# Side-chain swaps in a minibinder against a GyrI-like protein

The target is the GyrI-like small molecule binding domain-containing protein from a Planctomycetota bacterium.

Target sequence: MWLAPASRSTTLPVHHAGTAFTVSDPVLRRDGNLRLAGLPVPGYPDDPETLCTAARVLAETGGGEPYGPPLLWFSSPPDERPVSTWDTLVGTAITGMARPGAIAPGGQRLAVEDYRDLRAFVVAHTGPIRDLARSWSKAADAAKKQGYRVRPYWRLALLHRRLADGNLHPVAEVSVFIDR

Starting minibinder sequence: MKLEAESKEEILNKSLDIGEKLGLEINQSAILEFIYIDDDGKEHDVKAYVYLSEVDKDNYAATI

Backbone model:
Amino acid sequence: MWLAPASRSTTLPVHHAGTAFTVSDPVLRRDGNLRLAGLPVPGYPDDPETLCTAARVLAETGGGEPYGPPLLWFSSPPDERPVSTWDTLVGTAITGMARPGAIAPGGQRLAVEDYRDLRAFVVAHTGPIRDLARSWSKAADAAKKQGYRVRPYWRLALLHRRLADGNLHPVAEVSVFIDR
Amino acid sequence: MKLEAESKEEILNKSLDIGEKLGLEINQSAILEFIYIDDDGKEHDVKAYVYLSEVDKDNYAATI
Repeated sequence: MWLAPASRSTTLPVHHAGTAFTVSDPVLRRDGNLRLAGLPVPGYPDDPETLCTAARVLAETGGGEPYGPPLLWFSSPPDERPVSTWDTLVGTAITGMARPGAIAPGGQRLAVEDYRDLRAFVVAHTGPIRDLARSWSKAADAAKKQGYRVRPYWRLALLHRRLADGNLHPVAEVSVFIDR
Repeated sequence: MKLEAESKEEILNKSLDIGEKLGLEINQSAILEFIYIDDDGKEHDVKAYVYLSEVDKDNYAATI
């Protein structure tokens, strides 16, 4: 994915870097307001970075200004149904207004969603996609223990960090949104 | 003044180096602009983001 010189890459469907599951201790964080420009797809896409790039281009053309990491927004808890059935919005945060409705090369229609006053229990996840439900549960359990109501929607932010040996490692921030 | 890079890995590593040098505060981010030079020598404008995560606070994180 990100290893190819000249932006070309041959990747396996399963990422091998950081394949051991780890999850950090949950932190309560105010995420504030989010305007998300994204492309709706089923499940967990094979190449969320390419979809995010497409969303950024469409949002810019529509008048918005993208910023921050690739985001995946999910509308239901990960343990309720198979990954292939998830309703996923893949994109980027924006400032300003972006006209929705432009069509990406893959046929997806750009959505622009506003979320206000977001608060989340957040964990850093490393490891395969199949373990995301474990990370979600750790954050959700911490929220419940502190008396918060856990919302069905949640979010990934896709990042990289450097390991002690100097190698880049994918990490995802898992935000489990709460009410009160 | 944009930075130059010839790979995604180089962009991310340079972004992490700059973030550490800047000494970001928790949850503070920086936007870094690169010229990505591909195998054909063509130039592409790329933004990268580096931040010091509250969740993983002894680690900087970067993305494109």

All structures, and all judgments of whether a swap strengthens, weakens or maintains binding, are computed rather than measured.

## E54D

The first mutant carries E54D, and predicted binding is essentially unchanged from the starting design. The binder's loop residue Glu54 rests against target Val27, whereas the shorter aspartate forms a salt bridge with target Arg29. One contact appears to substitute for the other, and the starting design is kept.

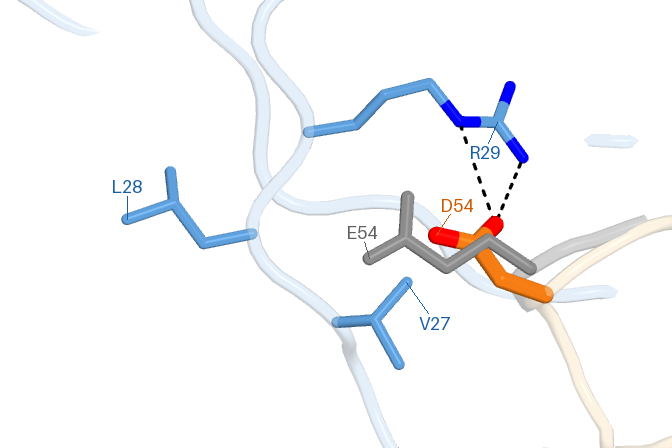
The E54D site, with the old side chain in gray, the new one in orange, and target Val27, Leu28 and Arg29 in blue. Dashes in these pictures mark polar contacts in a single prediction; the discussion ignores those that don't recur across predictions.

## L16F, N59E and A61Y

With L16F, N59E and A61Y together, predicted affinity rises. In the binder's first helix, Leu16 touches only target Arg162, while phenylalanine also reaches Arg161 and Leu168. On the fourth strand, Glu59 turns a simple contact with target Arg161 into a salt bridge, and Tyr61 extends beyond alanine's partner, target Leu159, to Arg161, Val171 and Glu173.

The binder also shifts on the target. Fuller packing and charge pairing plausibly help, though no single swap can be credited. This mutant becomes the best design so far.

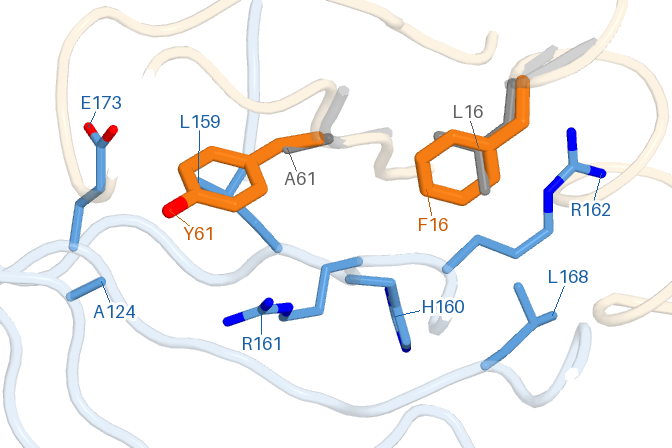
A61Y and L16F beside target Leu159, Arg161, Arg162, Leu168 and Glu173.

## I64Y

The swap I64Y leaves predicted binding about level with the best design so far. At the binder's C-terminus, isoleucine only grazes target Arg56 and Pro70, while tyrosine lies against target Trp2. The aromatic contact brings no evident benefit, so Ile64 stays.

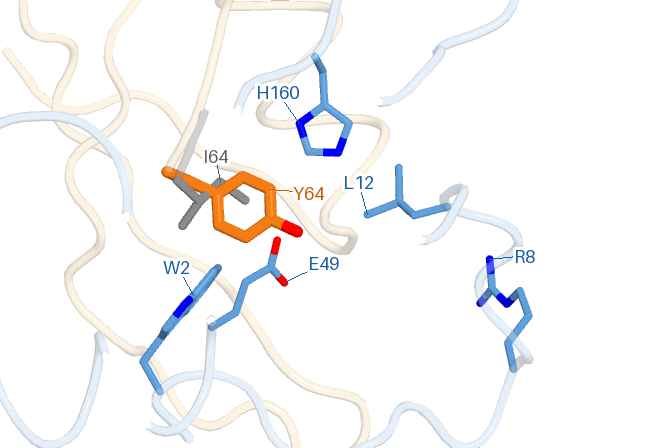
I64Y with target Trp2, Arg8, Leu12, Glu49 and His160.

## F16L, E59N and T63I

Combining F16L, E59N and T63I makes predicted binding much weaker. The first two swaps restore starting residues, giving up the ring's contact with target Leu168 and the salt bridge to Arg161. On the binder's fourth strand, Thr63 hydrogen-bonds to the backbone of target Leu158. Isoleucine has no hydroxyl to do so, and it also loses target Pro70. Any of these losses may contribute.

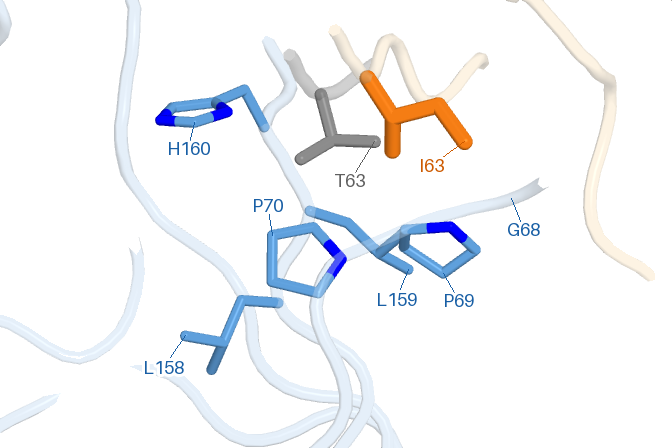
T63I among target Pro69, Pro70, Leu158 and Leu159.

## L12K

L12K is computed to be strongly unfavorable. Leu12, in the binder's first helix, sits against target His160 and Leu168. Lysine keeps both neighbors and even adds a hydrogen bond to His160. A likely explanation is that this bond cannot repay the cost of drawing a charged group out of water into a partly nonpolar site.

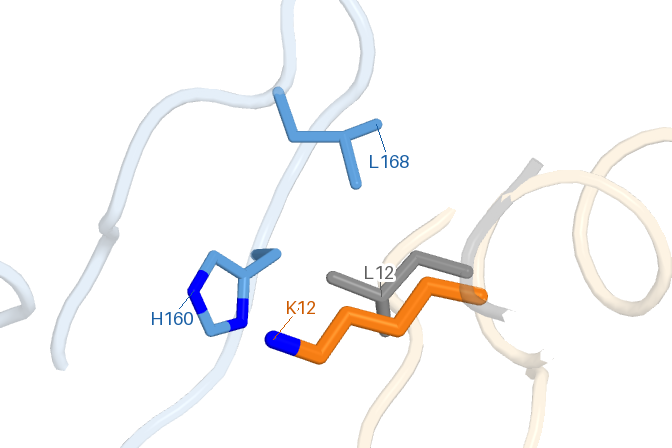
L12K next to target His160 and Leu168.

## Y49K

For the Y49K mutant, predicted affinity falls. Tyr49, on the binder's third strand, lies against target loop residues Tyr67 and Gly68, while lysine finds no lasting partner. The binder shifts, and its Ser53 loses a hydrogen bond to target Glu173. A broad ring seems to suit this loop better than a flexible, charged chain.

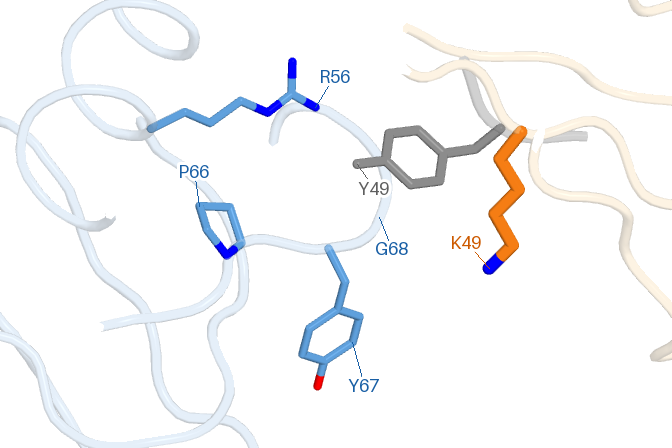
Y49K near target Pro66, Tyr67 and Gly68.

## Y61L

Y61L is favored by the calculation. Leucine retains the tyrosine's contacts with target Leu159, Arg161 and Glu173 but gives up Val171, and binder Val55 now reaches target Glu173. The smaller side chain may let the neighboring surfaces settle together more comfortably. Leu61 joins Phe16 and Glu59 in the best design so far.

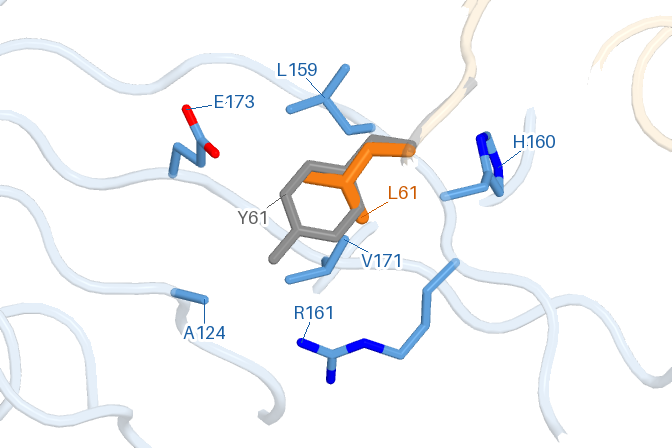
Y61L with target Leu159, Arg161, Val171 and Glu173.

## N13L, F16I and Y49F

When N13L, F16I and Y49F are made together, predicted binding is greatly reduced. In the binder's helix, Leu13 still touches target Arg162 but lacks the hydrogen bonds that Asn13 makes to it, and Ile16 falls short of target Leu168. Binder Phe49 keeps target Gly68 and exchanges Tyr67 for Pro69. Poorer anchoring of the helix is a reasonable inference, although the effects cannot be separated.

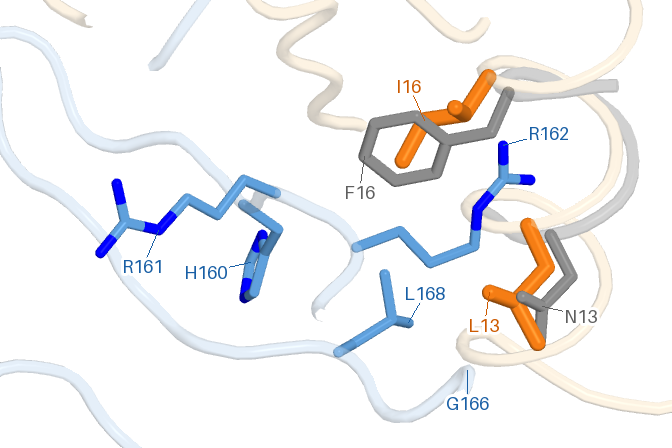
F16I and N13L facing target Arg161, Arg162 and Leu168.

## L12E, Y36Q and L61F

The mutant bearing L12E, Y36Q and L61F is heavily disfavored by the calculation. Beforehand, binder Leu12 and Leu61 are both packed into the interface, while Tyr36, on the second strand, only brushes target Trp2. The mutant cannot be placed reliably on the target, so its contacts offer no explanation. A charge at binder position 12 is one suspect, given L12K.

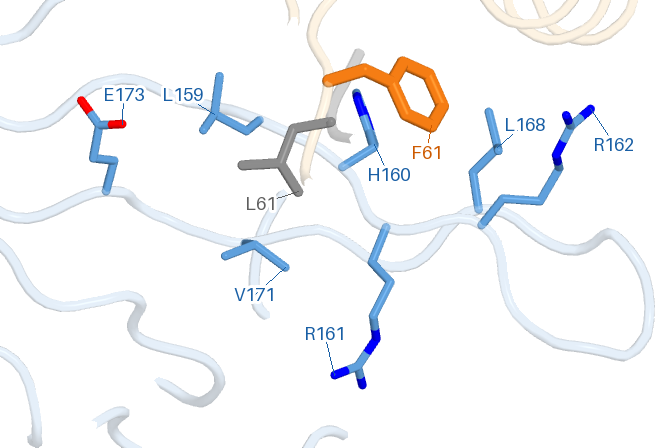
L61F with target Leu159, His160, Arg161, Val171 and Glu173.

## D17T, E59L and L61F

With D17T, E59L and L61F, predicted binding is weaker. In the binder's helix, Thr17 offers target Arg162 a hydrogen bond in place of aspartate's salt bridge. Binder Leu59 touches target Arg161 but cannot pair with its charge, and Phe61 adds a contact with target Val171. The extra packing may be too little to offset the lost ion pairs, or the ring itself may fit less well than leucine.

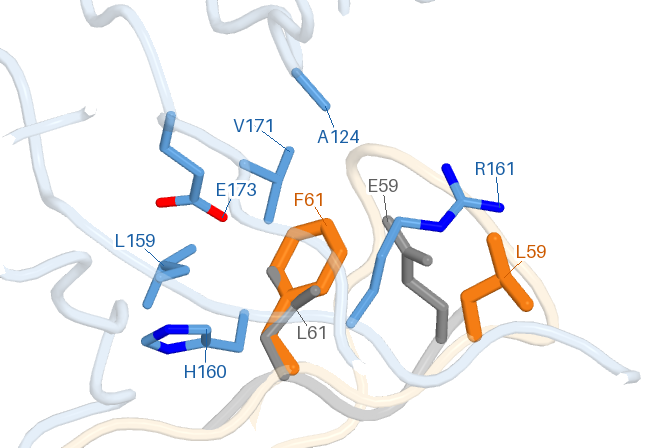
L61F and E59L beside target Leu159, Arg161, Val171 and Glu173.

## Y51W

Y51W lowers predicted affinity. On the binder's third strand, Tyr51 leans on target Leu159 and hydrogen-bonds to Glu173. Tryptophan preserves only the Leu159 contact, and binder Val55 and Leu61 also lose touch with Glu173. Despite new hydrogen bonds elsewhere, the tyrosine hydroxyl appears to be the better match for this target carboxylate.

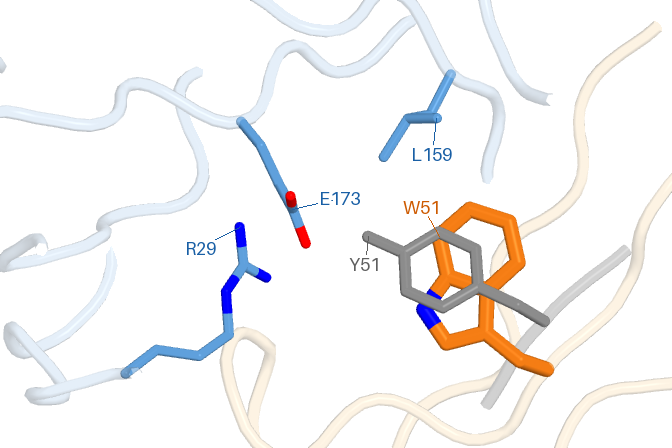
Y51W with target Arg29, Leu159 and Glu173.

## I11Q, F16L and E59P

The combination of I11Q, F16L and E59P is computed to be highly unfavorable. Binder position 11 has no persistent target partner before or after. Binder Leu16 keeps only target Arg162, Pro59 loses the salt bridge to target Arg161, and the binder changes position. Proline also restricts the backbone and lacks an amide hydrogen, so it may disturb the fourth strand.

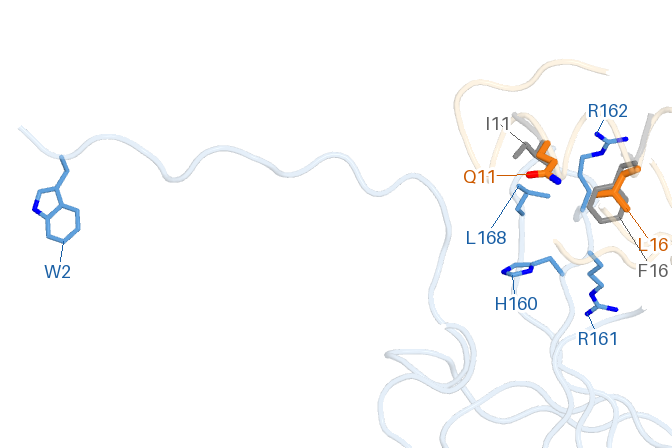
F16L and I11Q with target Trp2, Arg161, Arg162 and Leu168.

## Y49R

After the swap Y49R, predicted affinity falls sharply. Arginine keeps tyrosine's contact with target Gly68 but loses Tyr67, and binder Val55 and Leu61 no longer meet target Glu173. Together with Y49K, this suggests that a long cationic chain is a poor substitute for the ring, though the contacts do not show why arginine costs more.

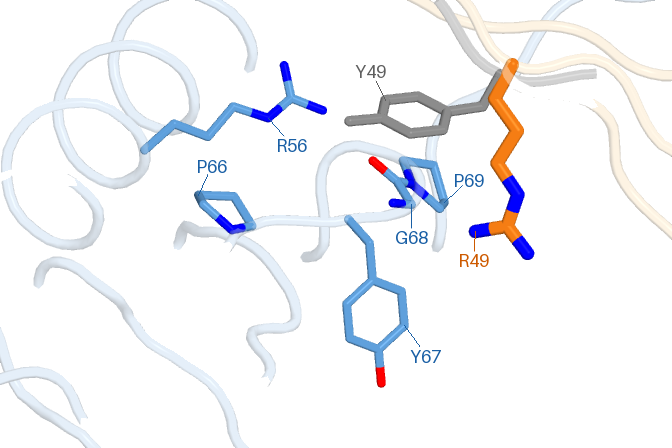
Y49R near target Arg56, Tyr67, Gly68 and Pro69.

## F16W, E20K and E59D

F16W, E20K and E59D together give far weaker predicted binding. Although larger than phenylalanine, binder Trp16 touches only target Arg162. On the same helix, Lys20 replaces a salt bridge to that arginine with a like charge that makes no stable contact. Binder Asp59 stays acidic but scarcely reaches target Arg161. Both the sign and the reach of these charges may matter.

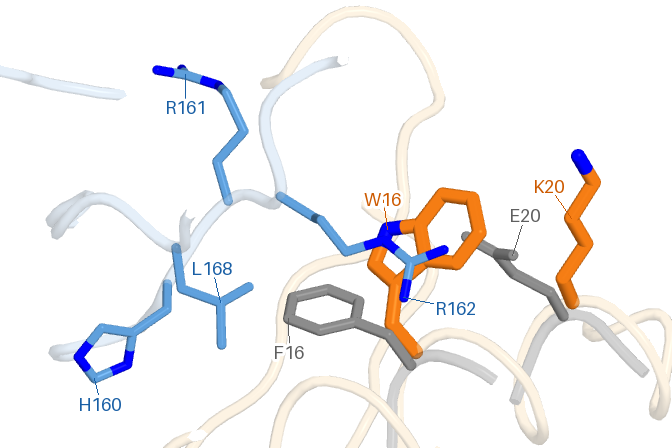
F16W and E20K beside target His160, Arg161, Arg162 and Leu168.

## L12F, E54D and I64P

In the mutant with L12F, E54D and I64P, predicted binding is severely reduced. Binder Phe12 keeps target His160 and Leu168 and adds the target's own Leu12, but binder Glu9 and Asn13 lose Leu168, perhaps displaced by the ring. Binder Asp54 only skims target Arg29, which glutamate rests against in the best design so far. Pro64 lacks the backbone hydrogen bond that binder Ile64 makes there to target Arg56.

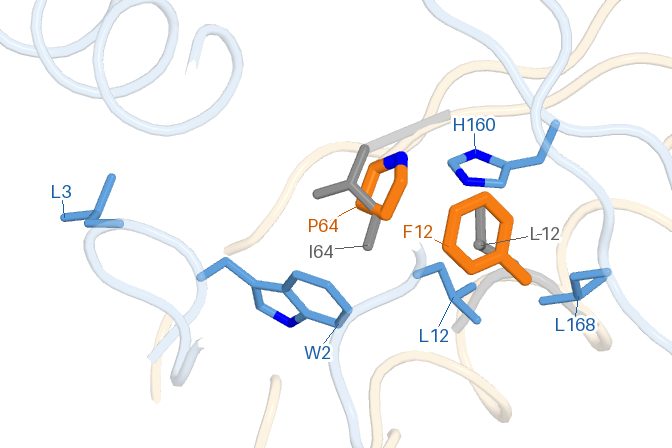
L12F and I64P with target Trp2, Leu12, His160 and Leu168.

## E54D alongside Phe16, Glu59 and Leu61

Made alone on the best design so far, E54D is computed to be unfavorable. Aspartate turns glutamate's contact with target Arg29 into a salt bridge, and binder Ser53 gains a hydrogen bond to the same arginine. These gains leave the outcome unexplained. The same swap is neutral in the starting design, so its effect seems to depend on the surrounding sequence.

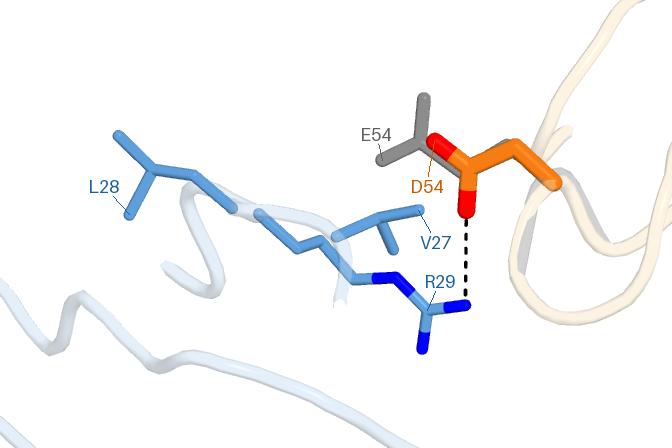
E54D beside target Val27, Leu28 and Arg29.

## The design with L16F, N59E and A61L

The best design overall differs from the start by L16F, N59E and A61L. Its predicted binding is improved, and its interface is modelled with confidence.

Final sequence: MKLEAESKEEILNKSFDIGEKLGLEINQSAILEFIYIDDDGKEHDVKAYVYLSEVDKDEYLATI

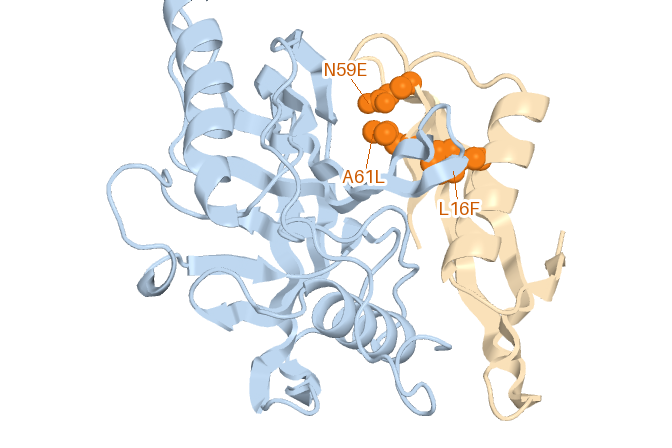
The whole final complex, with the target in pale blue, the binder in pale orange, and the side chains changed by L16F, N59E and A61L as orange spheres.

## What the target wants from a binder

The predictions favor a binder that grips the target's Leu158 to Arg162 strand with both a strand and a helix. On the binder's strand, Ala62 pairs backbone to backbone with target His160, Thr63 hydrogen-bonds to target Leu158, and Leu61 covers target Leu159, with leucine preferred to tyrosine. On the helix, nonpolar Leu12 and aromatic Phe16 meet target Leu168.

Around this core, the favored binder answers target Arg161 with acidic Asp56 and Glu59, and target Arg162 with Asp17, Glu20 and the hydrogen bonds of Asn13. Binder Tyr49 supplies a ring for the target's Tyr67 loop, and Tyr51 a hydroxyl for target Glu173.

Single swaps argue against lysine at binder position 12, a positive charge at 49, tryptophan at 51 and, in the final sequence, aspartate at 54. Combined swaps suggest, less certainly, that it is best to avoid replacing Phe16, removing the acids that face the arginines, or making positions 13 and 63 nonpolar.